User: A tryptophan sits on a helix in the site I'm studying, on a flavodoxin domain-containing protein from Eubacteriales. What does a nanobody need to bind there?

The target is: MNKIVVIYRSVYGYTKTYAEMIAEELSCDLREYSEISPDDLLLYDTIIYGGGLYAIGINGINLIKKNYDKLKDKHLFVWATGSNPGDPEDLEAVWSHNFTDEMRKNIPMFYLRGGFDYNKLNGKHKIMMSLLKMKLKSMKNRTKNEDDLLKAYDAAEYHCNKDNIRQLTDAVMGL

The starting nanobody is: QVQLVESGGGLVQPGRSLRLSCAASGYDSSFDYMAWYRQAPGKQRELVASITGSGRAFYADSVKGRFTISRDNGKNTVYLQMNSLKPEDTAVYYCNVLAGQYWGQGTQVTVSS

Reply: All structures and binding effects here come from computed models of the complex, not from measurements. Numbering runs sequentially along each chain. Every mutation is in the nanobody, and each mutant is compared with the baseline, the best design so far.

User: What does A99G/Y102T do in CDR3?

Reply: Predicted affinity falls sharply. A99 rests against target F110 and Y102 against target P88, and the mutant cannot be placed reliably. Shrinking both probably removes useful nonpolar surface.

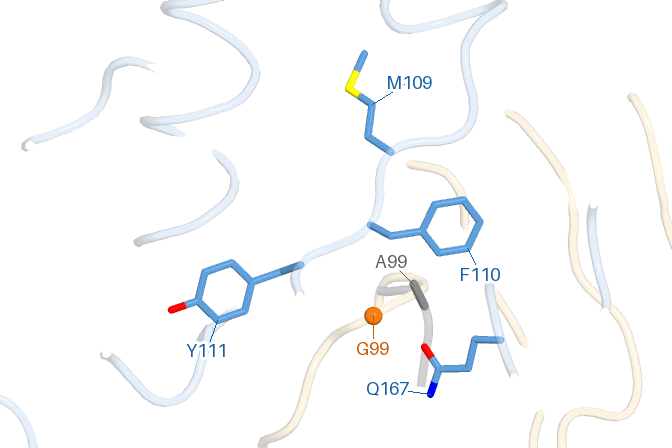
A99G near target M109, F110, Y111 and Q167, with the old side chain gray, the new residue orange and the target blue. Throughout, dashed lines are the polar contacts of just the one model drawn; the description keeps to bonds found in a majority of the models.

User: And S54G/Y102H?

Reply: Predicted affinity is essentially unchanged, so the baseline stays. In CDR2, glycine loses serine's hydrogen bond to target N106 and its packing against target K105, but keeps the backbone bond to K105. Histidine still meets target P88.

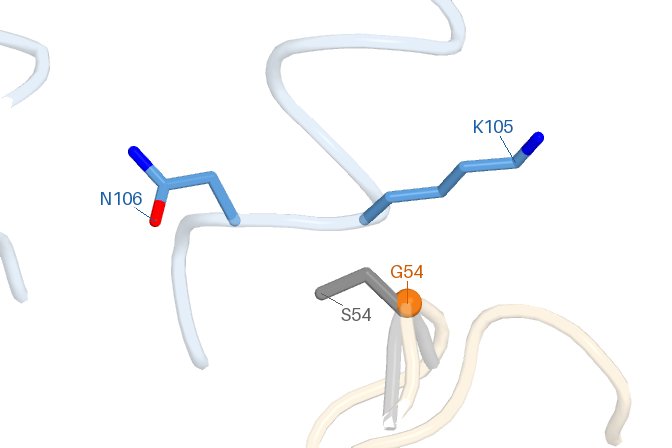
S54G beside target K105 and N106.

User: What about F31D/Q101S?

Reply: It is a far poorer predicted binder, with no dependable pose. F31 in CDR1 lies against target D101, R104 and K105, whereas nanobody Q101 only grazes the target. Losing the ring's packing is a plausible cause.

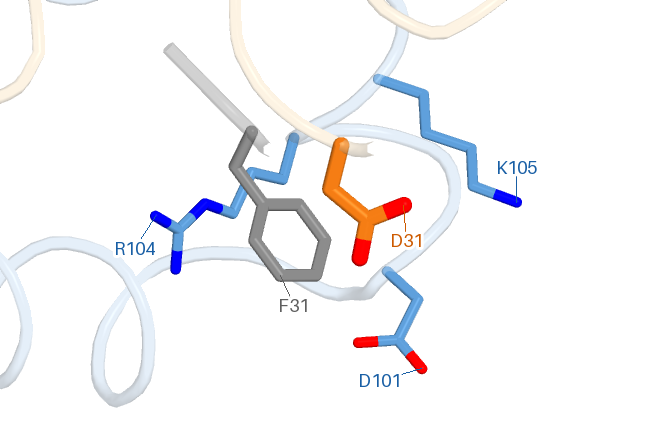
F31D beside target D101, R104 and K105.

User: How does Y33P/G53S fare?

Reply: The model finds it much less likely to bind and cannot settle on a pose. Y33 covers target P108 and A171, while G53 makes a backbone hydrogen bond with target K105. Either mutation could distort its loop.

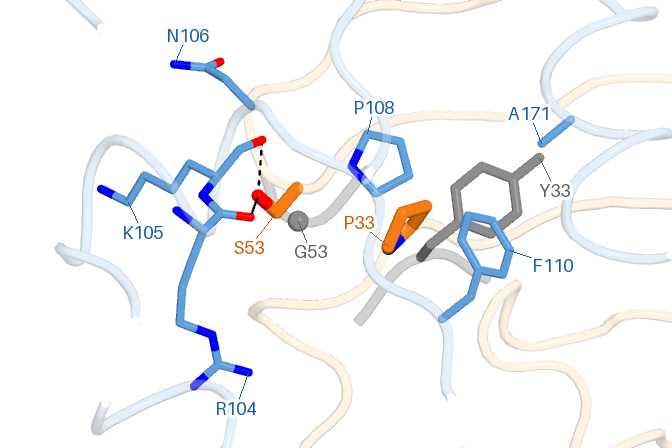
Y33P/G53S near target R104, K105, P108 and A171.

User: And G53V/Y59R, both in CDR2?

Reply: Predicted affinity drops steeply, and the placement is uncertain. Y59 merely brushes target G174, so the likelier problem is branched valine crowding the backbone contact with target K105.

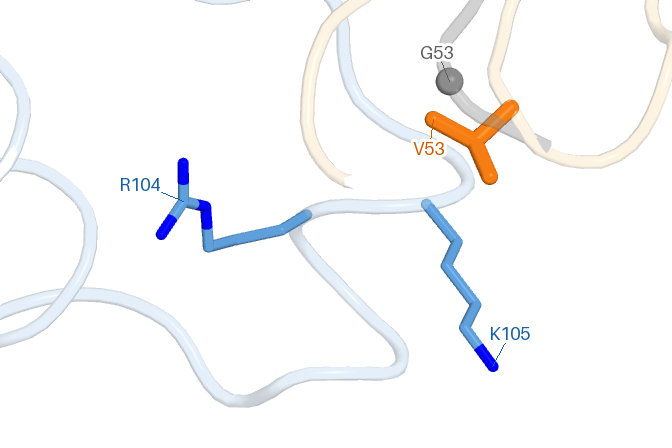
G53V beside target R104 and K105.

User: What happens with F58N/G100L?

Reply: Predicted affinity increases, and this becomes the baseline. G100 hardly reaches the target, but leucine nestles against target P88, L91 and E92, and the backbone of A99 gains a hydrogen bond to target W95. That may outweigh the losses: N58 only skims target L175, where F58 packs, Y37 loses its bond to target D170, and Y102 leaves target P88.

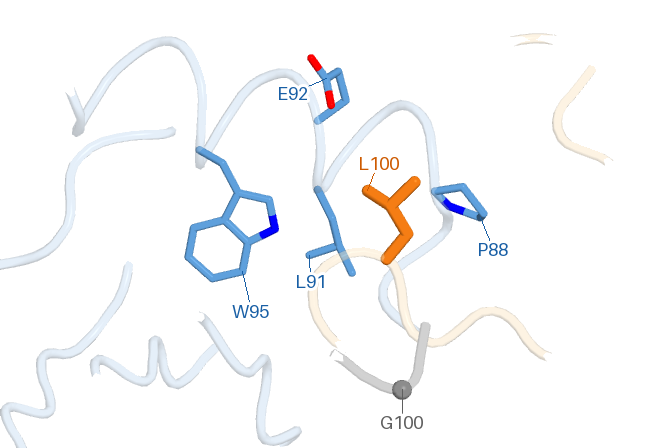
G100L among target P88, L91, E92 and W95, with the old binder overlaid on the new pose.

User: What about F31H/Y33W in CDR1?

Reply: This is a poorer predicted binder. Histidine loses target D101 but adds a backbone bond to target K105, and tryptophan keeps tyrosine's partners while also reaching target F77. These contacts don't clearly explain the decline.

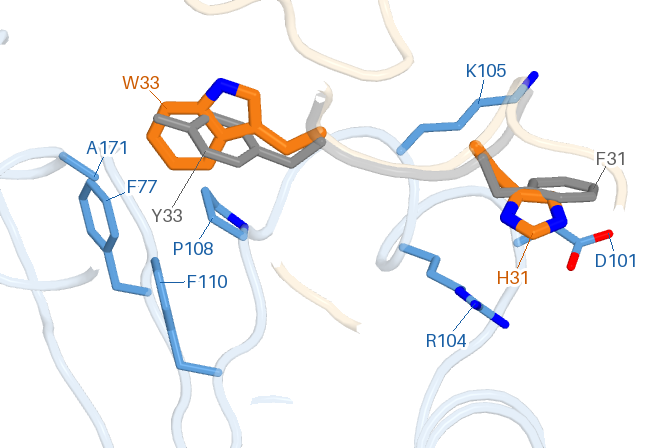
F31H/Y33W near target F77, D101, K105 and P108.

User: And D32R/Y33H?

Reply: Predicted affinity decreases. D32 forms a salt bridge with target R104 while sitting near the like-charged target E92, and arginine simply swaps the attraction and the repulsion. H33 bonds to the target backbone at R104 and I107 but leaves A171. Nanobody L98 also loses target F110 and Q167, which may contribute.

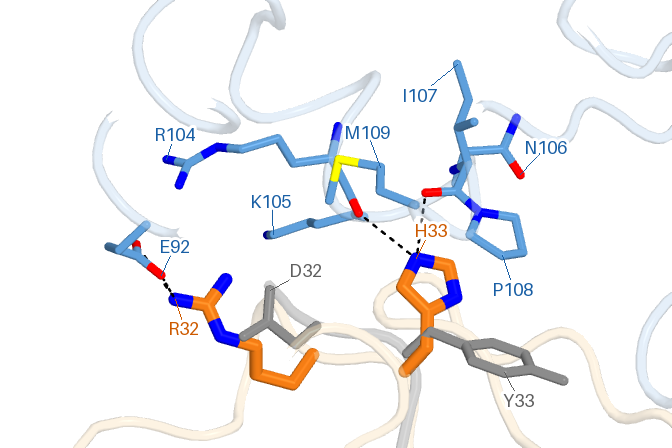
D32R/Y33H near target E92, R104, I107 and P108.

User: What does F31D/G53K do?

Reply: It is far less likely to bind, by the model, which finds no convincing arrangement. Both original residues meet target K105, and charged replacements may disrupt that close fit.

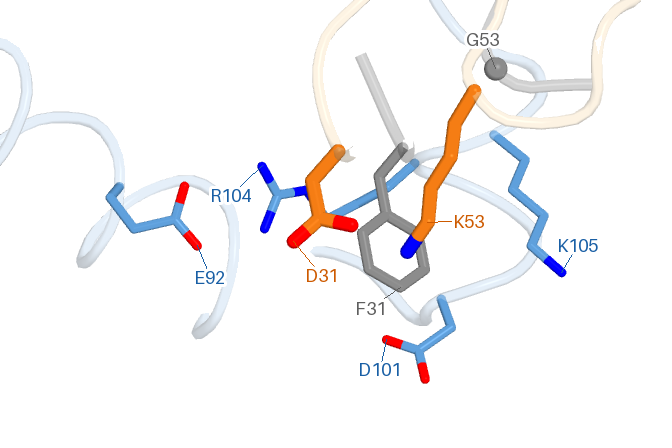
F31D/G53K near target E92, D101, R104 and K105.

User: How about G53V/L100I?

Reply: It is a much poorer predicted binder, without a reliable pose. Isoleucine branches closer to the backbone and might fit target P88, L91 and E92 less well, but its effect cannot be separated from losing G53.

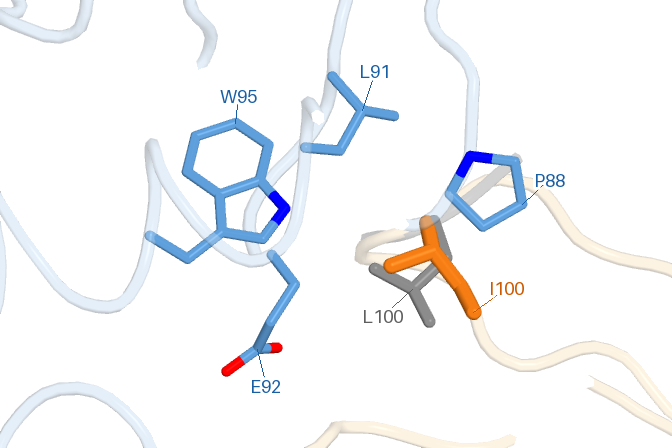
L100I among target P88, L91, E92 and W95.

User: And T52L/S54A in CDR2?

Reply: The model finds this more likely to bind, so both mutations join the baseline. T52 only grazes target K105, whereas leucine lies against target N106 and P108. A54 keeps the backbone bond to target K105 and packs there too. The added nonpolar contact seems to outweigh the hydrogen bonds to target N106 lost at positions 54 and 56.

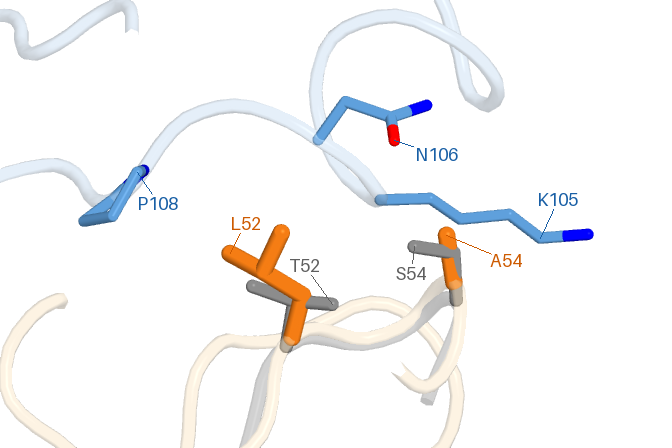
T52L/S54A beside target K105, N106 and P108.

User: What about G53Q/A99L?

Reply: Predicted affinity falls a long way, leaving no trustworthy pose. A99 fits against target W95 and M109, and G53 against the target backbone at K105. Larger residues could crowd either spot.

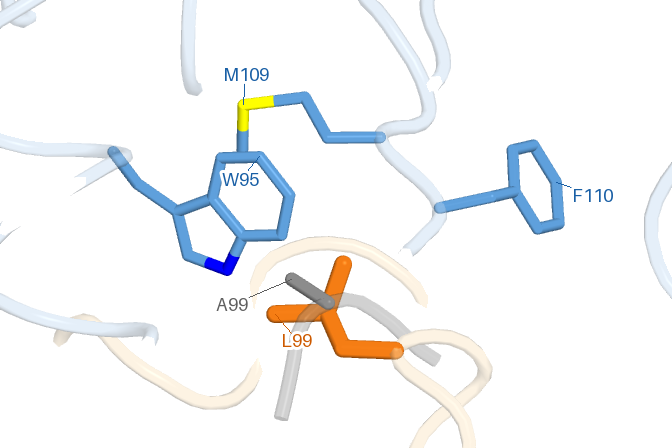
A99L beside target W95, M109 and F110.

User: How does Y33R/Q101N compare?

Reply: It is a poorer predicted binder. R33 still meets target P108. Nanobody Q101 bonds to the backbone of target P85 and G86 and lies against L91 and Y111, while asparagine, one carbon shorter, seems to lack the reach. Y37 and N96 also lose their bonds to target Q167.

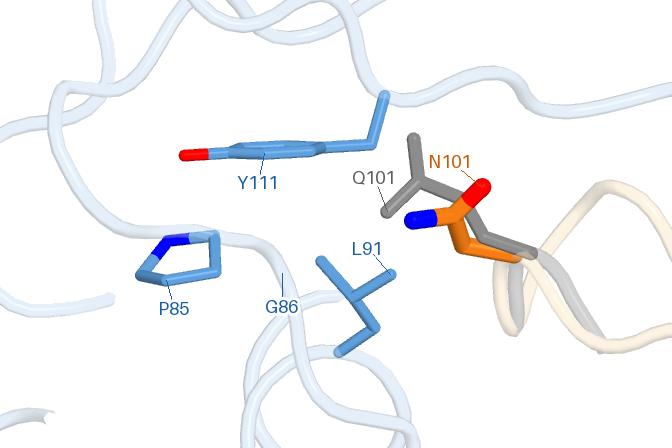
Q101N near target P85, G86, L91 and Y111.

User: And Y33W/A99Y?

Reply: Predicted affinity decreases greatly. W33 adds contact with target A171, and Y99 reaches target L91 and F110. However, position 99 loses its backbone bond to target W95 and its contact with M109, and Y37 leaves target Q167. The bulkier rings may wedge the surfaces apart.

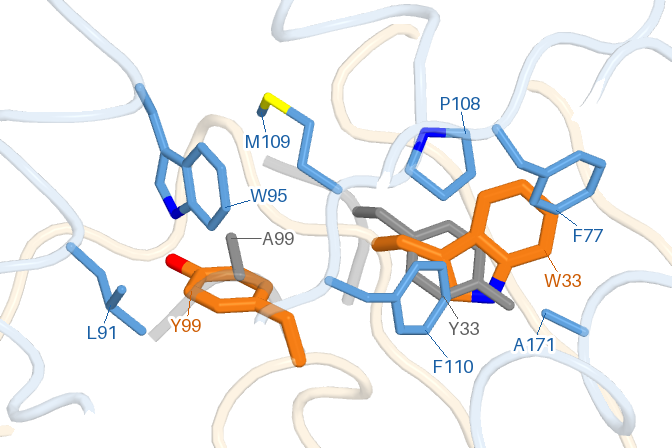
Y33W/A99Y near target L91, W95, P108, F110 and A171.

User: What does Y27K/A99S do?

Reply: Binding becomes less likely, by the model. Serine keeps alanine's contacts, while K27 loses tyrosine's faint touch on target E92 and R104. F31 also comes away from target D101, R104 and K105, suggesting a costly shift in CDR1.

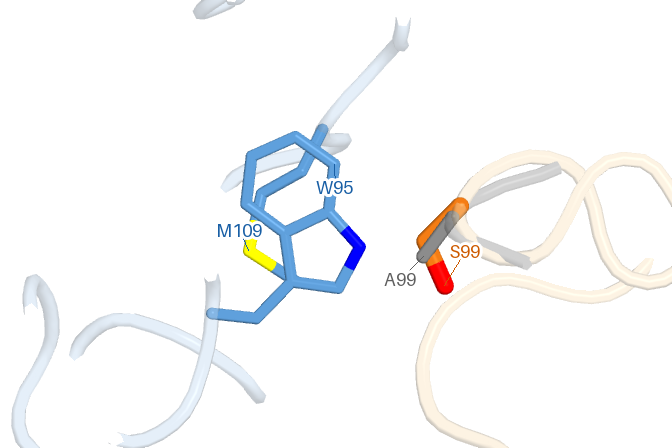
A99S beside target W95 and M109.

User: How about F31L/L98P?

Reply: It is a better predicted binder and becomes the baseline. Leucine keeps phenylalanine's partners and adds a backbone bond to target K105. P98 holds target F110 but leaves Q167, and Y37 switches its hydrogen bond from target Q167 to D170. Proline may also stiffen CDR3, though neither mutation is tested alone.

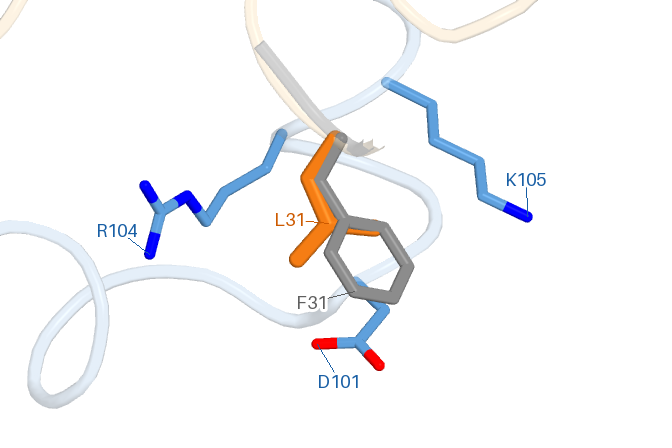
F31L beside target D101, R104 and K105.

User: And R56N/Y59R?

Reply: Predicted affinity stays about level, and the baseline stands. N56 loses arginine's hydrogen bond to target H75, R59 loses tyrosine's light touch on target G174, and N58 leaves target L175. This stretch of CDR2 appears tolerant.

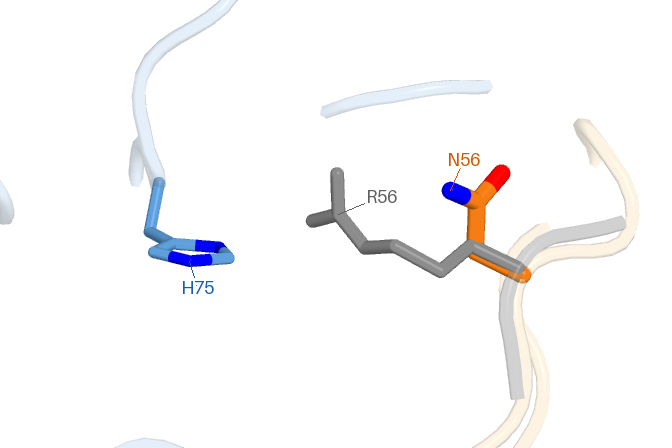
R56N near target H75.

User: Which design comes out best?

Reply: The one carrying F31L/T52L/S54A/F58N/L98P/G100L is a far better predicted binder than the start, with a confidently modelled interface.

Its sequence is: QVQLVESGGGLVQPGRSLRLSCAASGYDSSLDYMAWYRQAPGKQRELVASILGAGRANYADSVKGRFTISRDNGKNTVYLQMNSLKPEDTAVYYCNVPALQYWGQGTQVTVSS

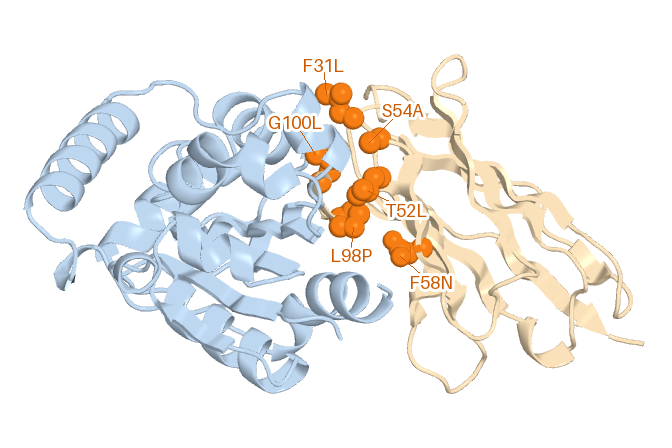
The final complex, with the target pale blue, the nanobody pale orange and the mutated side chains as orange spheres.

User: So what does this target want from a binder?

Reply: The predictions favor moderately sized nonpolar side chains around close backbone hydrogen bonds, though paired mutations leave individual credit uncertain. Along target D101 to P108, that means L31, Y33 and L52 for packing, with G53 and a small residue at 54 bonding to the backbone of target K105. In CDR3, they favor P98 on target F110, A99 against target W95 and M109, L100 on target P88, L91 and E92, and a glutamine at 101 to reach the backbone of target P85 and G86.

They argue against aspartate at 31, bulk at 99, and replacing Y33 or G53, since every mutant with one of those changes is a poorer predicted binder.